A lone tyrosine is the only aromatic residue in this site on a PilZ domain-containing protein from Alphaproteobacteria. The site also takes in an exposed strand, several loops and a largely hydrophobic helix.

Target sequence: MGMFDFLKVDVVEKVKVPKYTAHLNIDGKELTVADLGVNSVTVAGAKLKVGQSVSFDLALKDPKQSLKLKGAGTVAAVDKKKGTRINFTSLPEDSKKAVALFLARLAITR

Starting nanobody: QLQLVESGGGLVQPGGSLRLSCEASGSIANFEFRAWYRQAPGKQRELVAWIAEFGITHYADSVKGRFTISRDNAKNTVYLQMNSLRPEDTAIYYCAAFQFSGSLQTWHWGKGTPVTVSS

Co-folded model of the target and the binder:
Amino acid sequence: MGMFDFLKVDVVEKVKVPKYTAHLNIDGKELTVADLGVNSVTVAGAKLKVGQSVSFDLALKDPKQSLKLKGAGTVAAVDKKKGTRINFTSLPEDSKKAVALFLARLAITR
Amino acid sequence: QLQLVESGGGLVQPGGSLRLSCEASGSIANFEFRAWYRQAPGKQRELVAWIAEFGITHYADSVKGRFTISRDNAKNTVYLQMNSLRPEDTAIYYCAAFQFSGSLQTWHWGKGTPVTVSS
């Protein structure tokens, strides 16, 4: 990679996220998390409908950190391949902060 | 098409101050994380600070207490206020925006704005 590649602007770069474990529990059923953001989570294999409200437990773990929290959300999208996206509606501010710190720690180790 | 534009760099004496700005446009204005990185001559790029939703911030140890990252959502702009500048702060400063998508994280980078701290 040359010096000019380092100076490129508006470069879109996709980087693999270090592995972590994420599970979402809804009504006793544990679902695998496919994607996690500060305001939403996407799960595989859920039988949920757009607009449905859910209460959940979220567990996150990697070798250096773990987090367990409770919240509520509304199903925003359902897709066979991408999974079911749930937007958080009742996640306490401290819990949103904890998710943001968890995710940022994974990204910033680069 | 530029989606992140830095400004505010320049030449400043030790002990002085500068404020860097990073304006985002398009879809990346909504990215969950915004950050400042810097690269000094002969060194690897290093994190300076990041800001996330809900006012969550983080700073590299070398800049804590001297630099402040902040966000103006109405202008889609993130700032880095740099006070008590030292010669070791001399670098090209890059703003970034990133978010997660499954097992990938997507980064957008600006062109950089140079900062020189020298007598």
């Amino acid at each position: 990679m040359g010096m000019f590649d380092f100076l490129k602007v508006d470069v879109v770069e996709k980087v693999k996220v270090p592995k972590y474990t994420a599970h979402l529990n809804i009504d006793g059923k544990e679902l695998t998390v496919a994607d996690l953001g500060v305001n939403s989570v996407t799960v595989a294999g859920a039988k949920l409908k757009v607009g449905q409200s859910v209460s959940f437990d979220l567990a996150l773990k990697d070798p250096k950190q773990s987090l367990k929290l409770k919240g509520a959300g509304t199903v925003a999208a359902v897709d066979k391949k991408k999974g079911t996206r749930i937007n958080f509606t009742s996640l306490p501010e401290d819990s949103k902060k904890a998710v943001a710190l968890f995710l940022a720690r994974l990204a910033i180790t680069r | 098409q530029l989606q992140l534009v830095e400004s505010g760099g320049g030449l400043v004496q030790p002990g002085g101050s500068l404020r860097l700005s990073c304006e985002a446009s398009g879809s990346i204005a909504n990215f969950e994380f915004r950050a400042w990185y810097r690269q000094a001559p002969g060194k690897q790029r290093e994190l300076v600070a990041w800001i996330a939703e809900f006012g969550i911030t983080h700073y590299a140890d070398s800049v804590k207490g001297r630099f402040t990252i902040s966000r103006d959502n109405a202008k889609n702009t993130v700032y880095l206020q740099m006070n008590s500048l030292r010669p070791e702060d001399t670098a090209i400063y890059y703003c970034a925006a990133f978010q997660f998508s499954g097992s990938l994280q997507t980064w957008h980078w600006g062109k950089g704005t140079p900062v020189t701290v020298s007598s």

Every structure and outcome here is computed, so changes in binding are predictions rather than measurements. Numbering runs sequentially along each chain, not by an antibody scheme. Each variant makes substitutions in the best binder so far, the incumbent.

What do E53→S + G102→R + Q105→A do to the starting nanobody?

Prediction: The variant ranks better and becomes the incumbent. In CDR2, S53 gives up a hydrogen bond to target N39. In CDR3, R102 and A105 keep backbone bonds to target D35 and V15, though Q105's packing disappears. New contacts elsewhere, with target I108 and D5, may compensate.

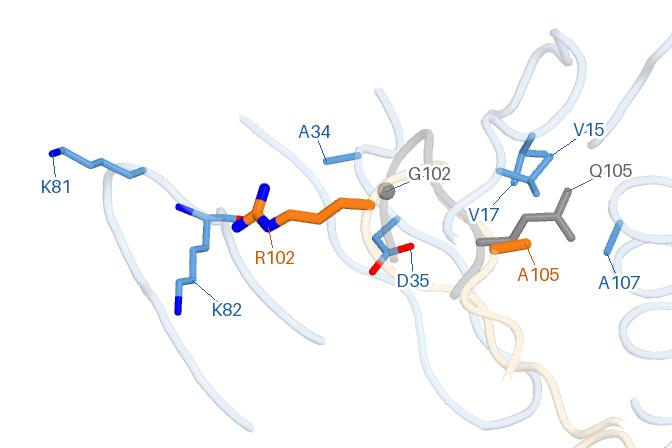
Q105→A and G102→R near target V15, V17 and D35, with old side chains gray, new ones orange and target residues blue. Each close-up shows one of several predicted models, with close polar atoms joined by dashes; the text follows the consensus of the predictions, so the two can differ.

How does R102→F + L104→E fare?

Prediction: The modelled interface improves, and both are kept. F102 trades the bond to target D35 for packing against Y20 and A34, while E104 forms a salt bridge with target K14. Either aromatic packing or charge pairing could be responsible.

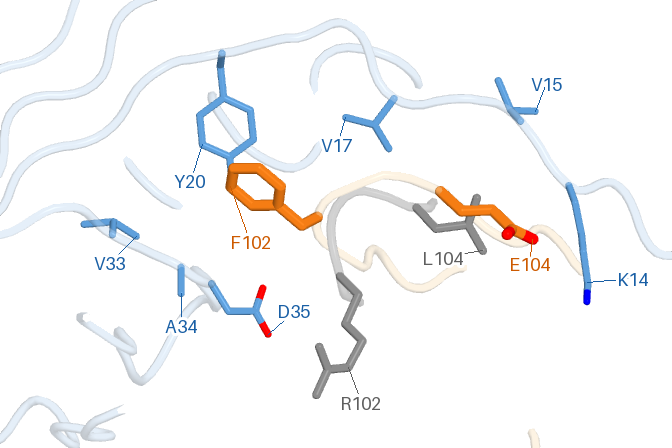
R102→F and L104→E near target K14, Y20 and A34.

What follows from H58→N + T106→D?

Prediction: It scores far below the incumbent. N58 still touches target L101, and D106 gains a salt bridge to target K14. Framework Y37 and R45, however, lose their bonds to target A107 and R110, which may outweigh that gain.

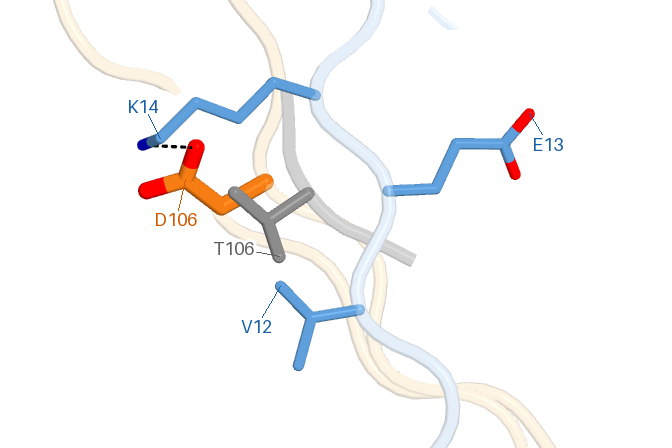
T106→D beside target V12, E13 and K14.

Where does E32→D + F102→G rank?

Prediction: Far worse. In CDR1, D32 preserves the contacts with target V38. G102 recovers the bond to target D35 but abandons Y20 and A34, and the binder shifts. Replacing a ring with flexible glycine plausibly loosens CDR3.

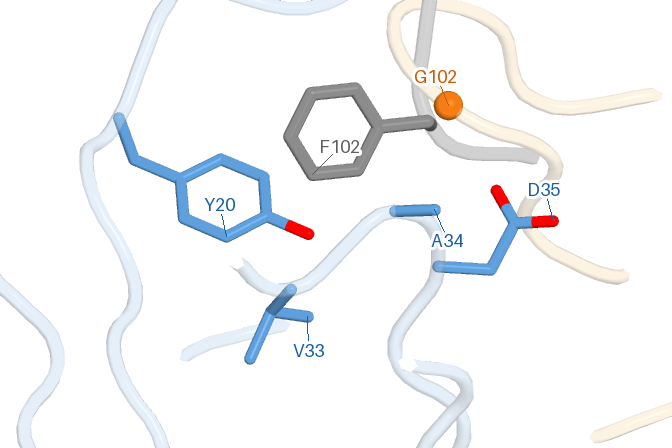
F102→G near target Y20, A34 and D35.

What comes of F54→T + S103→R + W107→F?

Prediction: The variant scores above the incumbent and replaces it. T54 still touches target V38, and R103 and F107 retain backbone pairing with the target strand. The smaller ring at 107 leaves target L106 and R110 for V15, perhaps a better fit, though no substitution is isolated.

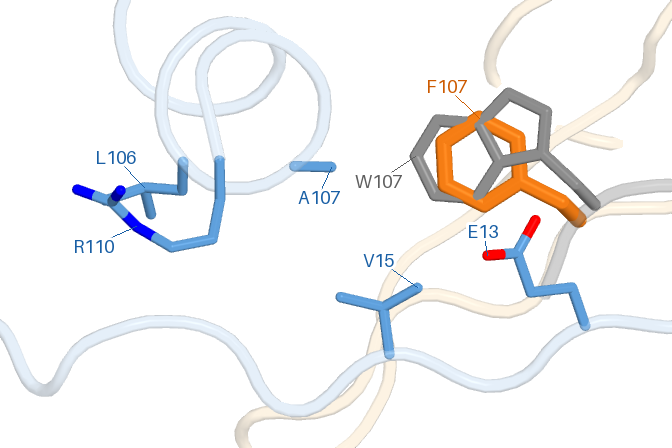
W107→F among target V15, L106, A107 and R110.

How does F100→W + R103→K + T106→Q compare?

Prediction: The modelled interface deteriorates sharply. In CDR3, W100 reaches target Y20 and L106 but leaves A107, K103 keeps its backbone bond, and Q106 lies against target V12 and K14. These contacts do not explain so large a drop.

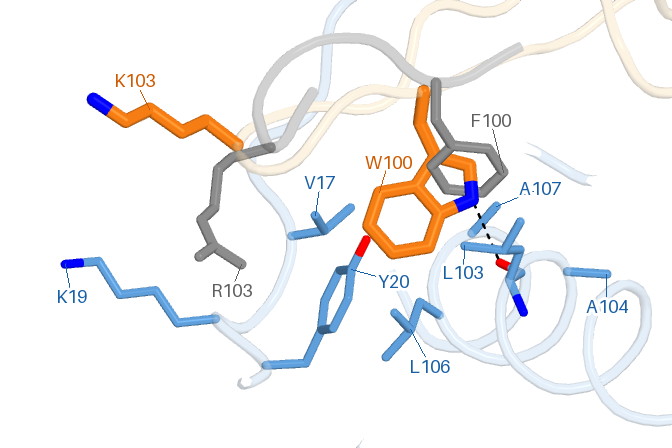
F100→W and R103→K near target V17, Y20 and L103.

What happens with F98→E + T106→N + F107→W?

Prediction: It ranks far worse. E98, in CDR3, meets target A107, N106 touches target K14, and W107 moves from target V15 toward I108. Placing a carboxylate against a nonpolar surface is one likely cost.

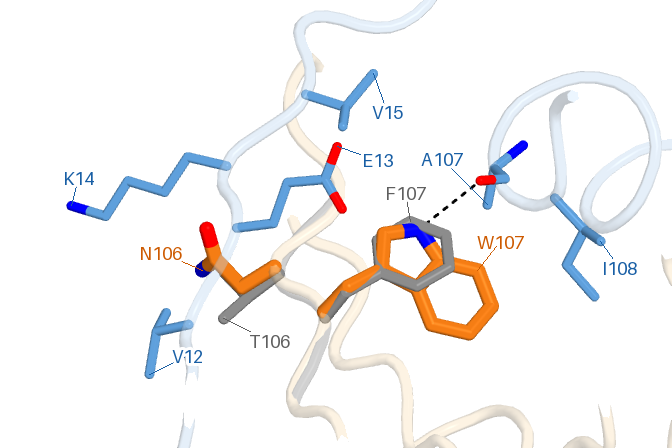
F107→W and T106→N near target K14, V15 and I108.

What is the effect of R103→S + E104→L + F107→W?

Prediction: Restoring these starting residues scores below the incumbent. Backbone pairing survives, L104 spreads across target K14, V15 and K16, and W107 exchanges target V15 for I108 and R110. Losing the acid beside the target's lysines, or the ring's contact with V15, may matter.

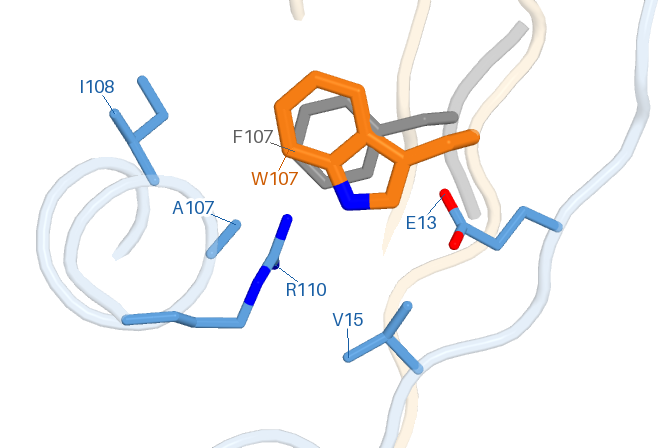
F107→W near target V15, I108 and R110.

What does F98→I do alone?

Prediction: The modelled interface improves, and I98 is carried forward. Where phenylalanine has no lasting contact, isoleucine rests against target I108, which binder F33 and Y37 now also reach. The smaller, branched side chain seems to let I108 settle in, although binder E32 loses a hydrogen bond.

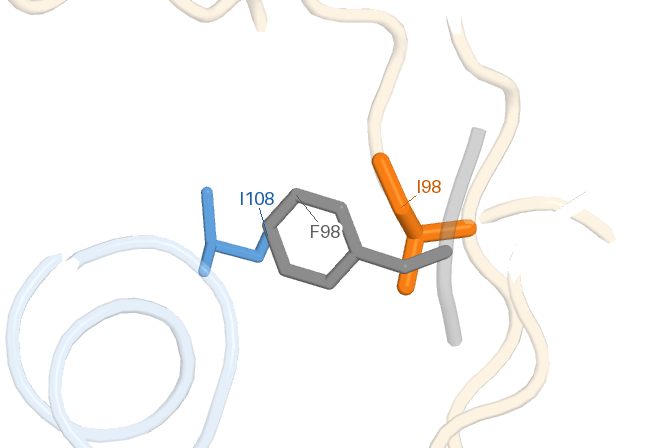
F98→I beside target I108.

How does F33→D + I56→T + E104→R turn out?

Prediction: It ranks far worse, and the binder cannot be placed reliably. In the incumbent, CDR1's F33 sits among target V38, A100, L103, A104 and I108, I56 lies along the helix, and E104 touches target K14. Charge in that hydrophobic patch and arginine beside lysine are both plausible penalties.

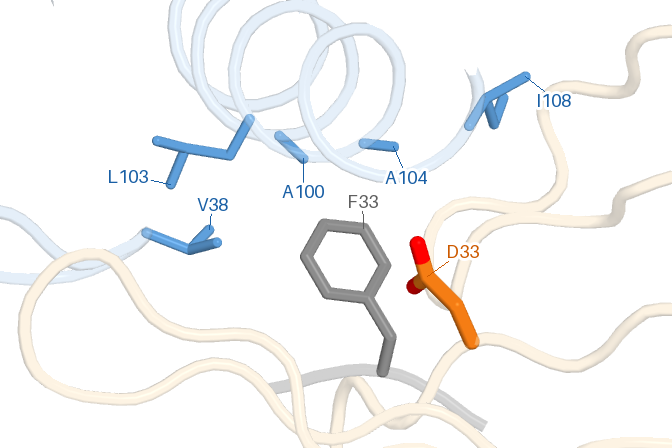
F33→D among target V38, A100, L103, A104 and I108.

And F33→P + I56→L + R103→L?

Prediction: The variant scores far below the incumbent, with no dependable model of the complex. Proline removes the ring from the same patch and constrains CDR1. That may be the cause, but the other substitutions, facing the target's helix and strand, cannot be excluded.

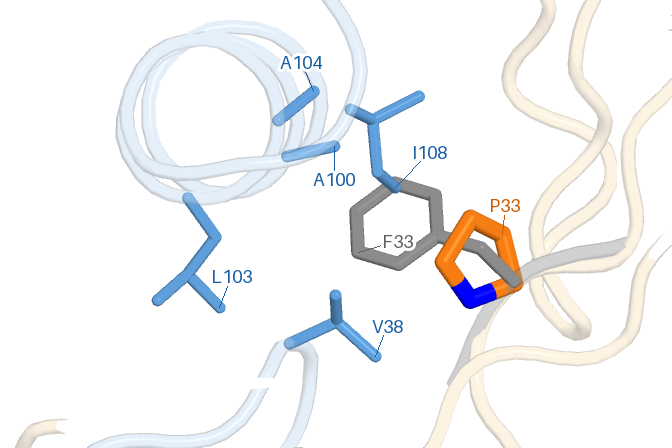
F33→P near target V38, L103 and I108, with the variant laid onto the incumbent's pose.

What does F33→M do alone?

Prediction: It ranks worse. Methionine keeps target V38, A100 and A104 but misses L103 and I108. Hydrophobicity alone appears insufficient here: a broad, rigid ring covers the patch more fully than a flexible chain.

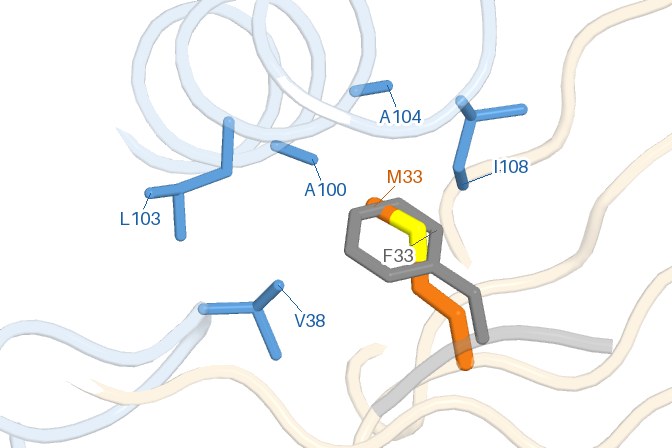
F33→M among target V38, A100, L103, A104 and I108.

Where does W50→Y + I56→D land?

Prediction: The modelled interface deteriorates. In CDR2, Y50 loses target A100 and L101 while gaining T109. D56 retains target K97 but not K96 or A100, and forms no salt bridge. Thinner coverage of the helix probably accounts for the decline.

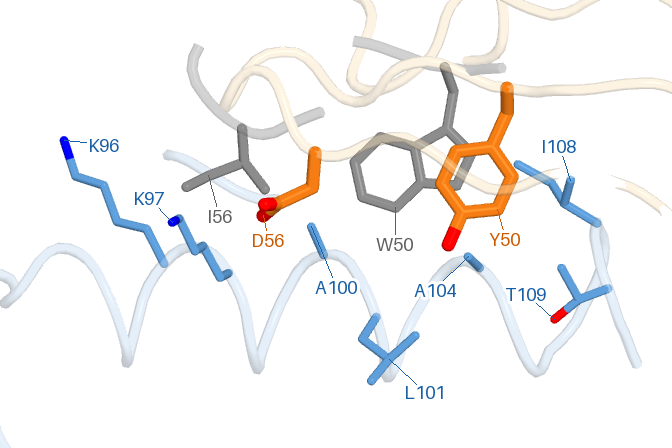
W50→Y and I56→D near target K96, K97, A100 and L101.

What results from T54→F + T106→R?

Prediction: The pair scores below the incumbent. F54 swaps target N39 for K96, while R106 brings positive charge close to target K14, where threonine simply packs. Repulsion is a reasonable suspect, though not an isolated one.

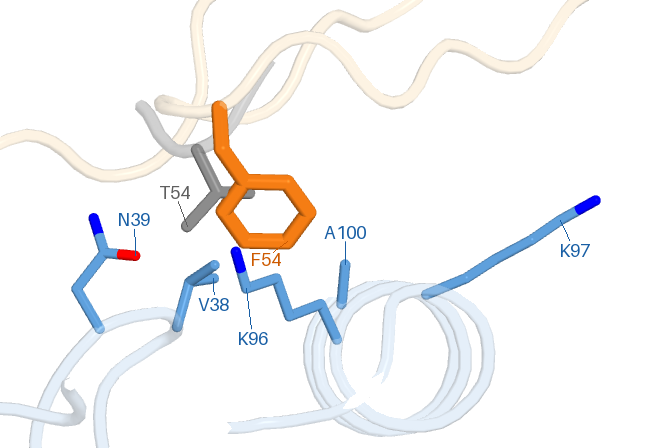
T54→F near target V38, N39 and K96.

How does I56→Y + R103→V + A105→W perform?

Prediction: It ranks far worse. Y56 gains a hydrogen bond to target E93 but leaves A100, and V103 loses backbone pairing with target V17. W105 now presses against V17 while binder F100 loses it, suggesting that the added bulk disrupts CDR3's fit.

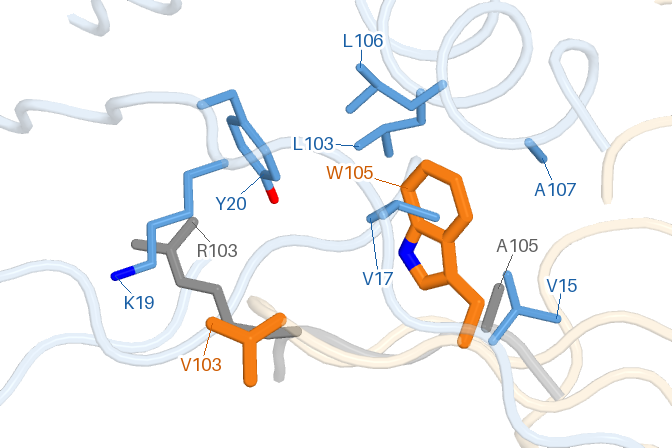
A105→W and R103→V near target V15, V17, L106 and A107.

What about E32→D + S53→R?

Prediction: The modelled interface improves, and both are kept. The shorter D32 stays against target G37 and V38 and restores the hydrogen bond to V38's backbone. R53, like serine, only grazes target V38. The restored bond is a plausible explanation, but the two effects are not separated.

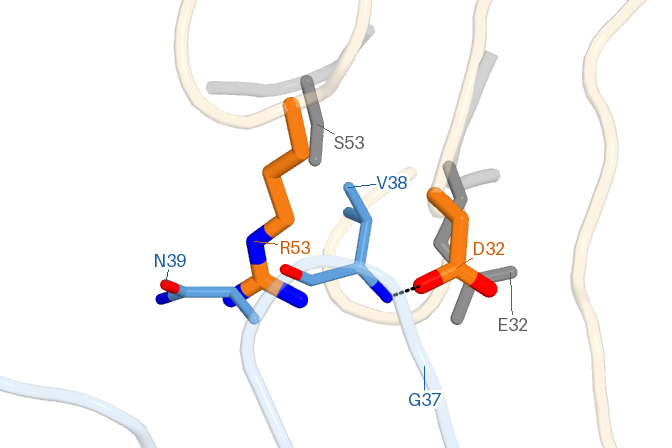
E32→D and S53→R near target G37, V38 and N39.

This last variant is the best overall, ranking far better than the start, with a confidently predicted interface. It carries E32→D + E53→R + F54→T + F98→I + G102→F + S103→R + L104→E + Q105→A + W107→F.

Final sequence: QLQLVESGGGLVQPGGSLRLSCEASGSIANFDFRAWYRQAPGKQRELVAWIARTGITHYADSVKGRFTISRDNAKNTVYLQMNSLRPEDTAIYYCAAIQFSFREATFHWGKGTPVTVSS

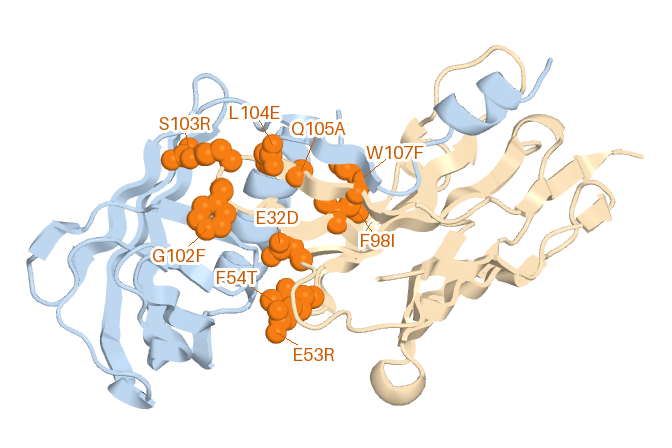
The final complex, with the target pale blue, the binder pale orange and side chains that differ from the start as orange spheres.

The predictions favor a binder that pairs with the target's strand and covers its hydrophobic helix. Binder residues 103, 105, 107 and 109 bond backbone to backbone with target V17, V15, E13 and V11. Aromatic F33, W50 and F100, with aliphatic I56 and I98, cover the helix and neighbouring target I108. Single substitutions support phenylalanine at 33 and isoleucine at 98. Support for a short acid at 32, phenylalanine at 102 and 107, glutamate at 104 and a small residue at 105 comes only from combinations.

The predictions disfavor removing the binder's ring at 33 and, less certainly, acids at 56 or 98, tryptophan at 100, 105 or 107, and replacing T106. Extra contacts alone do not ensure better predicted binding to this target.